# Nanobody designs against a MORN repeat-containing protein

Target, a MORN repeat-containing protein or one domain of it: MNHYDPHANYDVNYQGRKVGELRKGRYFEGTWEVGYMDGEVFHYNGKPRGKREHLTLTRDDPPGEWTQFELVLQEAEQA

Starting nanobody, numbered sequentially along the chain: QVQLQESGGGLVQPGGSLRLSCAASGSISSFTAVGWYRQPPGKQREWVATIYIGDYTLYADSVKGRFAISRDNAKNTVYLQMNDLKPEDTAVYYCNAYSSDEESWGQGTQVTVSS

Modelled complex:
């Protein structure tokens, strides 16, 4: 399902490599919470720094250098 | 597990410069994100700068234009060049490296900016 769920957890990938996690809208790089998703607006260090379209995050920092990341739904832990 | 060691901290006057190093015991090129964080006296740790695989770099607004993060894969080292240092830059600086499920933190290096 390509629908973004703000209550789910996602890997955040850059060029096919995991660079962080989005946990119920809170963005972590390692154990450090450094940002969050507010609807379609991605905040990094307290500032709006990107836009989400479905499961694609395009970061606009520096301005005009659009860098794409992918949100990949984390599977629930299996029993 | 890769170990990280920071170096290059010290005492410097306002307006001065320091270069911090974050040396890895293994290949730094396998990490997808390497960041610098700092903890000022009596305050919470805060983000400073990050370099991603592919050399995409980001900076906190408070250091933008004064600090530059870089990576030397041959030396397995990430650098933070700090210019035009101010008293508010006084902190313990930590590096962090992340690759999939592996994460490492350094032990920190003290930077003190005082007249």
């Amino acid at each position: 399902m390509n629908h973004y769920d703000p209550h789910a957890n996602y890997d955040v990938n850059y060029q096919g490599r995991k660079v962080g996690e989005l946990r119920k809208g809170r963005y972590f790089e390692g154990t450090w919470e450094v940002g969050y998703m507010d609807g379609e607006v991605f905040h990094y260090n307290g500032k709006p720094r990107g836009k989400r379209e479905h499961l694609t995050l395009t970061r606009d920092d520096p301005p005009g250098e659009w860098t794409q990341f992918e949100l990949v739904l984390q599977e629930a832990e299996q029993a | 597990q890769v170990q990280l060691q920071e170096s290059g901290g010290g005492l410097v006057q306002p307006g001065g410069s320091l270069r911090l190093s974050c040396a890895a015991s293994g290949s730094i090129s396998s990490f997808t994100a390497v960041g610098w964080y700092r903890q000022p006296p009596g305050k919470q740790r805060e983000w400073v700068a990050t370099i991603y695989i592919g050399d995409y770099t980001l900076y906190a607004d408070s250091v933008k234009g004064r600090f530059a993060i870089s990576r030397d894969n041959a030396k397995n080292t990430v650098y933070l060049q700090m210019n035009d240092l101010k008293p508010e830059d006084t902190a313990v600086y930590y590096c962090n490296a992340y690759s999939s499920d592996e994460e490492s933190w350094g032990q920190g290096t003290q930077v003190t900016v005082s007249s």

All structures and binding effects here, however plausible, are computed predictions and not measurements.

## The tyrosines of CDR2 and CDR3

Applied to the starting nanobody, leucine in place of Tyr52 together with alanine in place of Leu58 is predicted to disfavor binding strongly. Binder Tyr52 lies against target Val19 and Glu29 and hydrogen-bonds to Glu29 and Arg59, while binder Leu58 rests on target Tyr44 and Asp61. The variant has no reliable bound structure. Leucine cannot make those hydrogen bonds and alanine covers less surface, so either swap could be responsible.

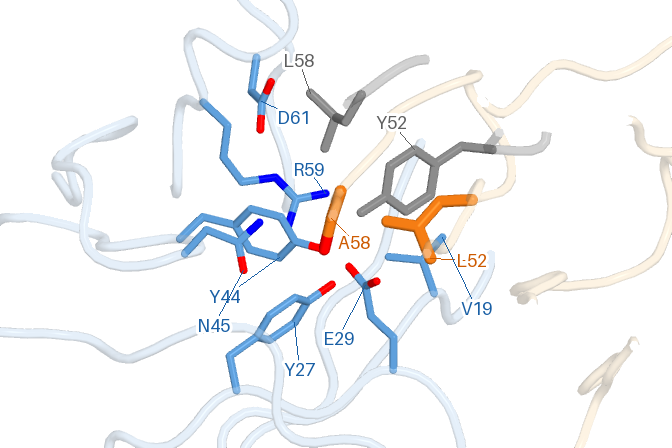
Leucine in place of Tyr52 and alanine in place of Leu58 near target Val19, Glu29, Tyr44 and Asp61, with old side chains gray, new ones orange and target residues blue. Only one of the repeated predictions is pictured each time, with dashes for its possible hydrogen bonds; only those that persist from model to model count as bonds in the text.

Taken alone, valine in place of Tyr98 is predicted to make the nanobody bind far less tightly than the incumbent, which is still the starting design. This CDR3 tyrosine covers target Lys18, Val19 and Gly30 and hydrogen-bonds to Lys18. With valine, the binder cannot be placed with confidence. A short, branched side chain probably fails to span the surface that the ring covers.

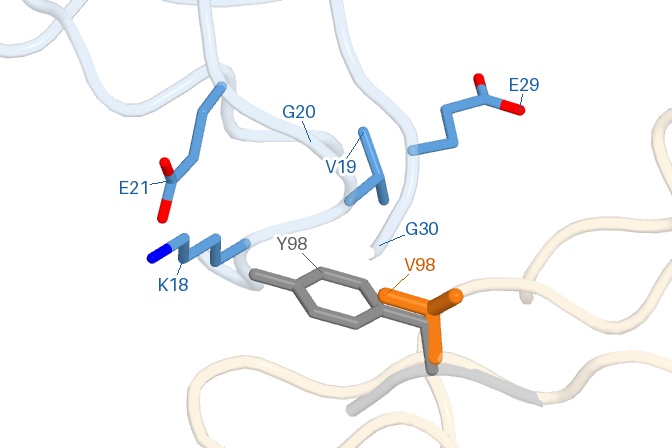
Valine in place of Tyr98, overlaid on the earlier pose beside target Lys18, Val19 and Gly30.

If the binder takes glutamine in place of Tyr56 along with valine in place of Tyr98, the complex is expected to form much less readily. Tyr56, in CDR2, contacts target Asp61, Thr67 and Phe69 and hydrogen-bonds to the Asp61 backbone. No dependable pose emerges. Because valine at 98 is very damaging by itself, this design says little about the glutamine.

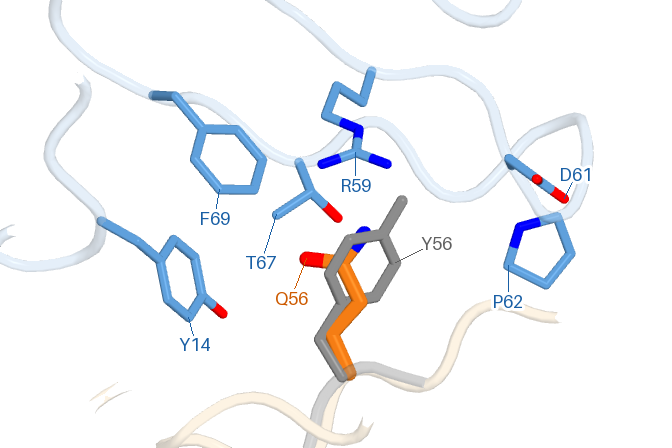
Glutamine in place of Tyr56, overlaid on the earlier pose beside target Asp61, Thr67 and Phe69.

Predicted affinity with valine in place of Tyr56 and glycine in place of Leu58 turns out far lower. Both original side chains touch target Asp61, with the tyrosine also reaching Phe69 and the leucine Tyr44. The variant's position on the target is unresolved. Shrinking both plausibly removes too much CDR2 packing, though their shares cannot be separated.

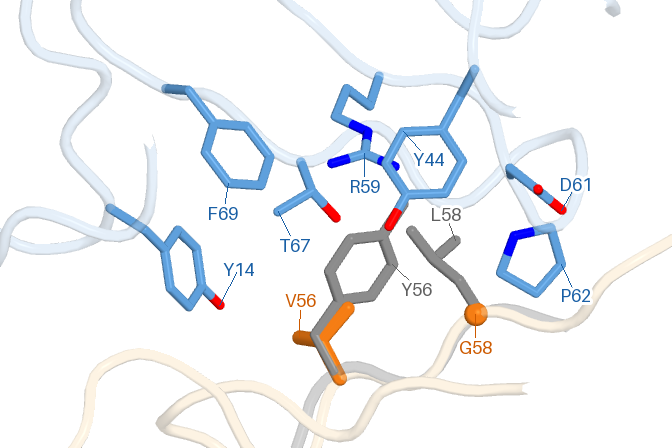
Valine in place of Tyr56 and glycine in place of Leu58, overlaid on the earlier pose near target Tyr44, Asp61 and Phe69.

With arginine in place of Tyr56, computed affinity falls sharply. No convincing complex is found, and here the loss belongs to position 56 alone. Arginine might seem a good partner for target Asp61, but the tyrosine bonds to that residue's backbone and also lies against Thr67 and Phe69. The site appears to favor a ring over a flexible, charged chain.

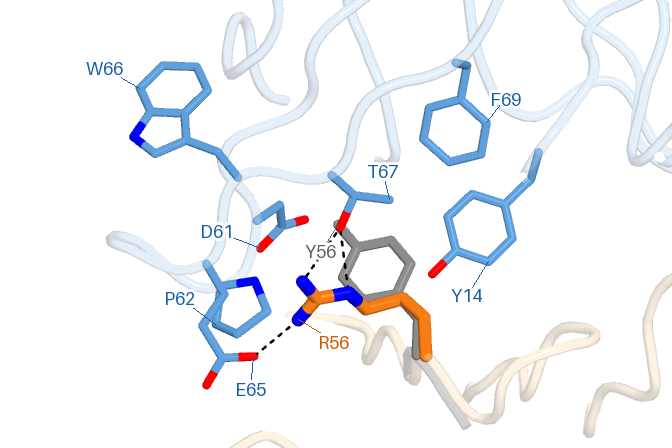
Arginine in place of Tyr56, with target Tyr14, Asp61, Thr67 and Phe69.

The expected effect of glutamine in place of Ser30 plus histidine in place of Tyr56 is detrimental. Binder Ser30, in CDR1, hydrogen-bonds through its backbone to target Arg17, which in principle another residue could also do. The pose is again uncertain, although the setback is smaller than with arginine at 56. Histidine's ring may retain some of the tyrosine's packing, but the accompanying swap leaves this open.

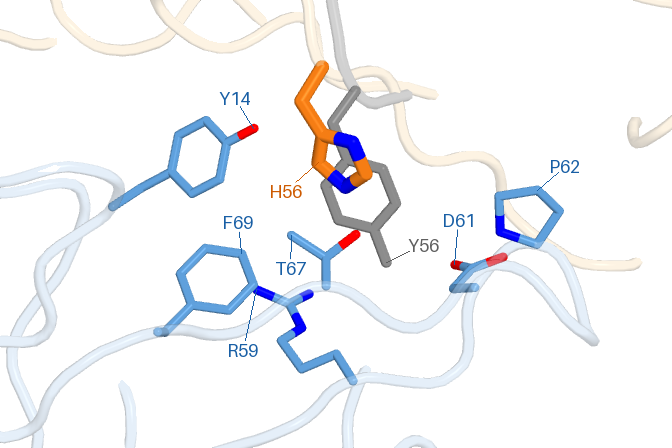
Histidine in place of Tyr56, with target Asp61, Thr67 and Phe69.

Applied to the incumbent, aspartate in place of Ser30 with asparagine in place of Tyr52 strongly disfavors binding in the model. No trustworthy structure shows whether the aspartate pairs with target Arg17. Asparagine can form hydrogen bonds, but it is probably too short to link target Glu29 and Arg59 while covering Val19. Neither swap is tested separately.

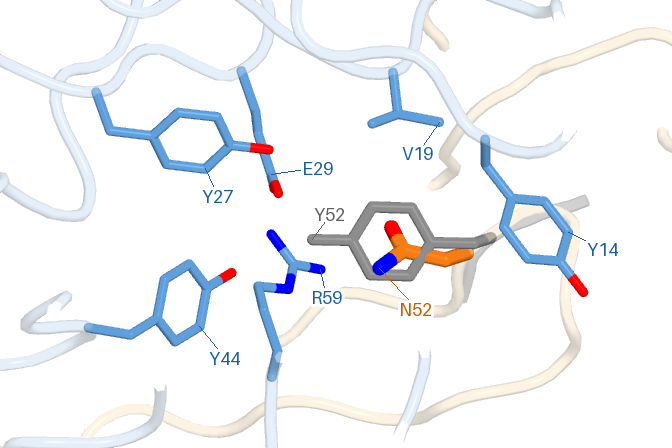
Asparagine in place of Tyr52, with target Val19, Glu29 and Arg59.

On its own, tryptophan in place of Tyr52 is predicted to give much weaker binding than the incumbent. The variant settles into no clear binding mode, so aromatic character alone seems insufficient. Tryptophan is bulkier and lacks the hydroxyl that can both donate to target Glu29 and accept from Arg59. All three replacements tried at 52 give up this combination of shape and polarity.

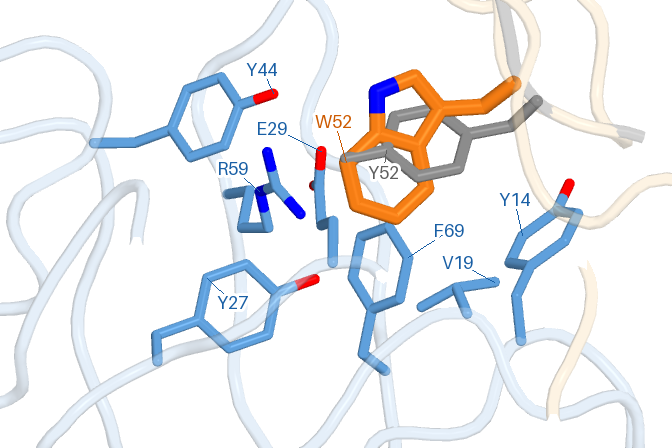
Tryptophan in place of Tyr52, with target Val19, Tyr27, Glu29 and Arg59.

## Contacts along target residues 17–19 and 29–31, and at Tyr44

If the binder receives leucine in place of Ala33, the complex is predicted to form much more readily. This CDR1 alanine only grazes target Val19, whereas leucine sits against both Val19 and Glu29. The longer nonpolar side chain likely fills spare room beside the patch that binder Tyr52 already uses. This design becomes the incumbent.

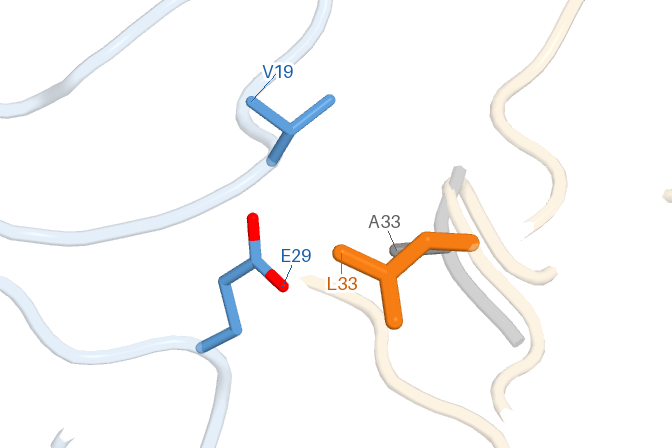
Leucine in place of Ala33, with target Val19 and Glu29.

Modelled affinity with valine in place of Leu58 and aspartate in place of Ser99 turns out higher. Valine keeps the packing on target Tyr44 and Asp61. Binder Ser99 has no stable partner, while the aspartate forms a salt bridge with target Arg17, and binder Tyr52 gains a hydrogen bond to target Tyr44. The added charge pair and a closer CDR2 fit are both plausible causes, and neither is isolated. Both swaps are carried forward.

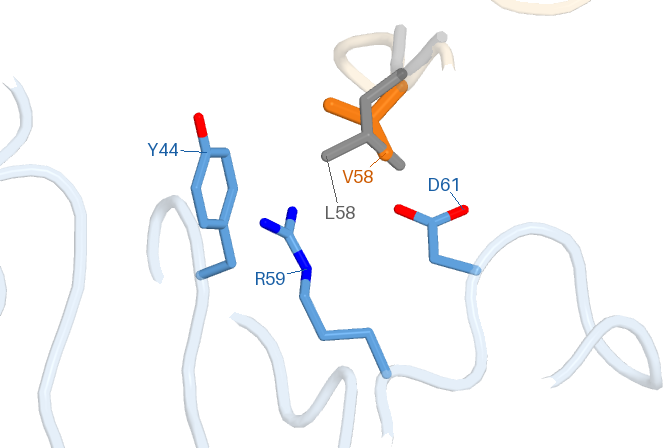
Valine in place of Leu58, with target Tyr44, Arg59 and Asp61.

With tyrosine in place of Asp101 and asparagine in place of Glu103, predicted affinity rises. Binder Asp101 pairs with target Lys18 in the starting design but has no lasting contact in the incumbent, and the tyrosine makes none either. Like the glutamate, Asn103 touches target Gly30 and hydrogen-bonds to Thr31, including its backbone, and it adds a bond to the Glu29 backbone. Binder Ser100 also comes to rest on target Lys18. A neutral amide may suit this exposed backbone better than a carboxylate, though the gain belongs to the pair. Both swaps join the incumbent.

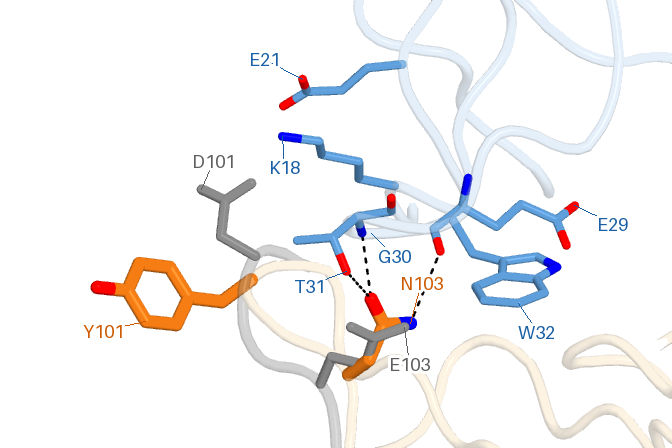
Asparagine in place of Glu103 and tyrosine in place of Asp101, with target Lys18, Glu29, Gly30 and Thr31.

The computed effect of tyrosine in place of Leu33 is unfavorable. The ring keeps the contacts with target Val19 and Glu29 and adds a hydrogen bond to the Gly30 backbone. However, binder Tyr98 loses its packing on target Glu29 and Gly30, and binder Val58 loses touch with target Asp61. The larger residue seems to crowd its neighbors at a cost that the new bond does not repay, and Leu33 stays.

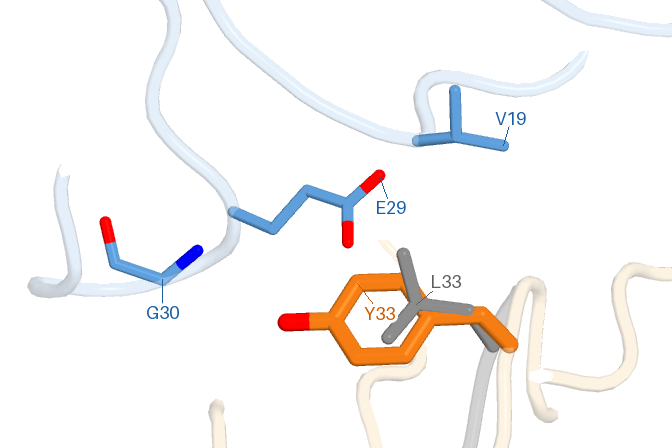
Tyrosine in place of Leu33, with target Val19, Glu29 and Gly30.

## CDR1 at target Arg17

Introduced into the incumbent, arginine in place of Ser29 with serine in place of Thr32 is expected to hinder binding severely. Binder Ser29 only brushes target Arg17, but Thr32 lies along Arg17, Lys18 and Val19 and hydrogen-bonds to the Lys18 backbone. The variant yields no credible pose. Serine lacks threonine's methyl group, and arginine brings positive charge toward an already basic stretch, so either could be at fault.

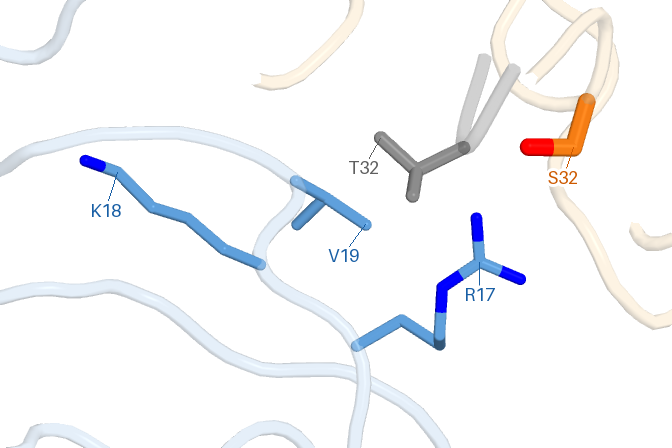
Serine in place of Thr32, overlaid on the earlier pose beside target Arg17, Lys18 and Val19.

Taken alone, the variant with aspartate in place of Thr32 is predicted to bind less tightly than the incumbent. The aspartate forms a salt bridge with target Arg17 but gives up the threonine's packing and backbone hydrogen bond. Binder Ser30 and Ser100 also lose their hydrogen bonds to target Arg17 and Lys18, respectively, and contacts shift elsewhere, with binder Lys64 nearing the like-charged target Lys47. A close fit along this strand appears to matter more than the charge pair.

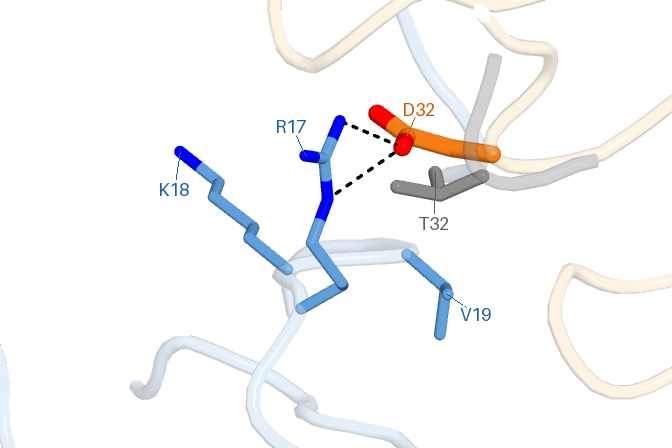
Aspartate in place of Thr32, with target Arg17, Lys18 and Val19.

## Binder positions 50 and 98

If the binder carries tyrosine in place of Thr50 and asparagine in place of Tyr98, the modelled complex forms far less readily. In the incumbent, Thr50 hydrogen-bonds to target Tyr44, and Tyr98 covers target Val19, Glu29 and Gly30. No reliable placement is obtained. Losing the ring at 98 fits the earlier valine result, but a bulky residue at 50 could also obstruct the interface.

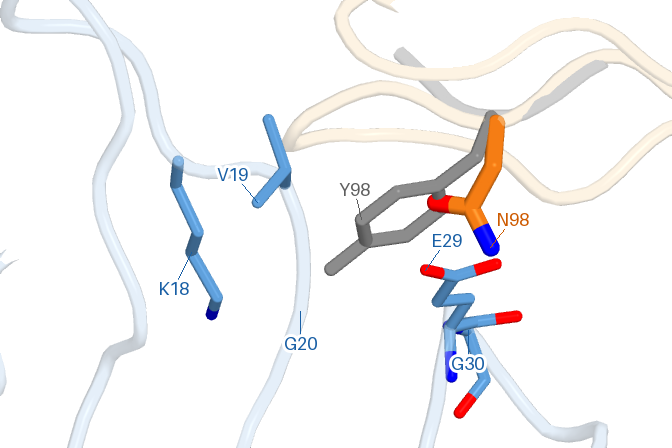
Asparagine in place of Tyr98, overlaid on the earlier pose beside target Val19, Glu29 and Gly30.

Predicted affinity with phenylalanine in place of Tyr98 turns out essentially unchanged. Phenylalanine still lies on target Val19 and Gly30 but no longer on Glu29, and binder Trp47 picks up a contact with target Lys47. Together with the valine and asparagine designs, this suggests that the ring matters and the hydroxyl is dispensable. The incumbent keeps Tyr98.

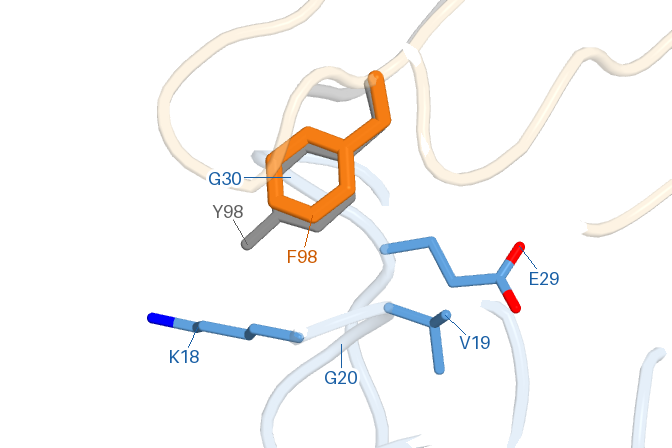
Phenylalanine in place of Tyr98, with target Val19, Glu29 and Gly30.

## The complete interface

The best design carries Leu33, Val58, Asp99, Tyr101 and Asn103. It has a confidently modelled interface and is predicted to bind far better than the start.

Final nanobody: QVQLQESGGGLVQPGGSLRLSCAASGSISSFTLVGWYRQPPGKQREWVATIYIGDYTVYADSVKGRFAISRDNAKNTVYLQMNDLKPEDTAVYYCNAYDSYENSWGQGTQVTVSS

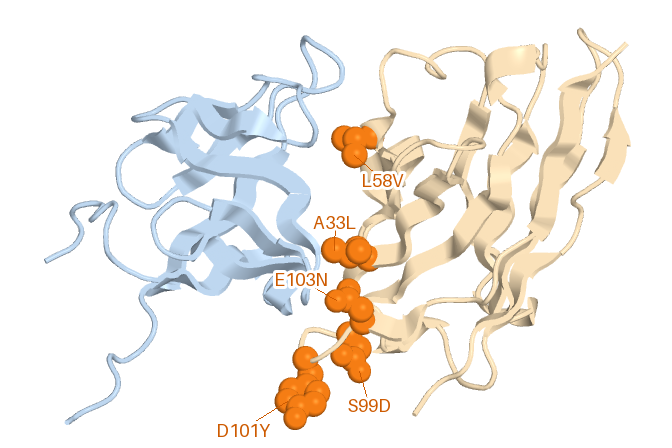
The final complex, with the target pale blue, the binder pale orange and side chains that differ from the start as orange spheres.

The predictions favor a binder that covers target Val19, Glu29 and Gly30 with a medium-sized aliphatic residue at 33 and an aromatic ring, tyrosine or phenylalanine, at 98. They favor tyrosine at 52, bonding to target Glu29, Tyr44 and Arg59, and at 56, packing on target Thr67 and Phe69 and bonding to the Asp61 backbone. Threonine at 32 fits along target Arg17 to Val19.

With less direct evidence, they support valine at 58 and threonine at 50 against target Tyr44, and asparagine at 103 against the backbone of target Glu29 and Thr31. Asp99 and Tyr101 each enter with another swap and hold no steady contact in the final model, so their value is uncertain. Binder Tyr37, Arg45 and Trp105 pack on target Trp32, and binder Asp61 pairs with target Lys47, but these framework positions are untested.

The predictions argue against replacing the tyrosines at 52 and 56, removing the ring at 98, putting a bulky ring at 33, or trading the close fit at 32 for a salt bridge.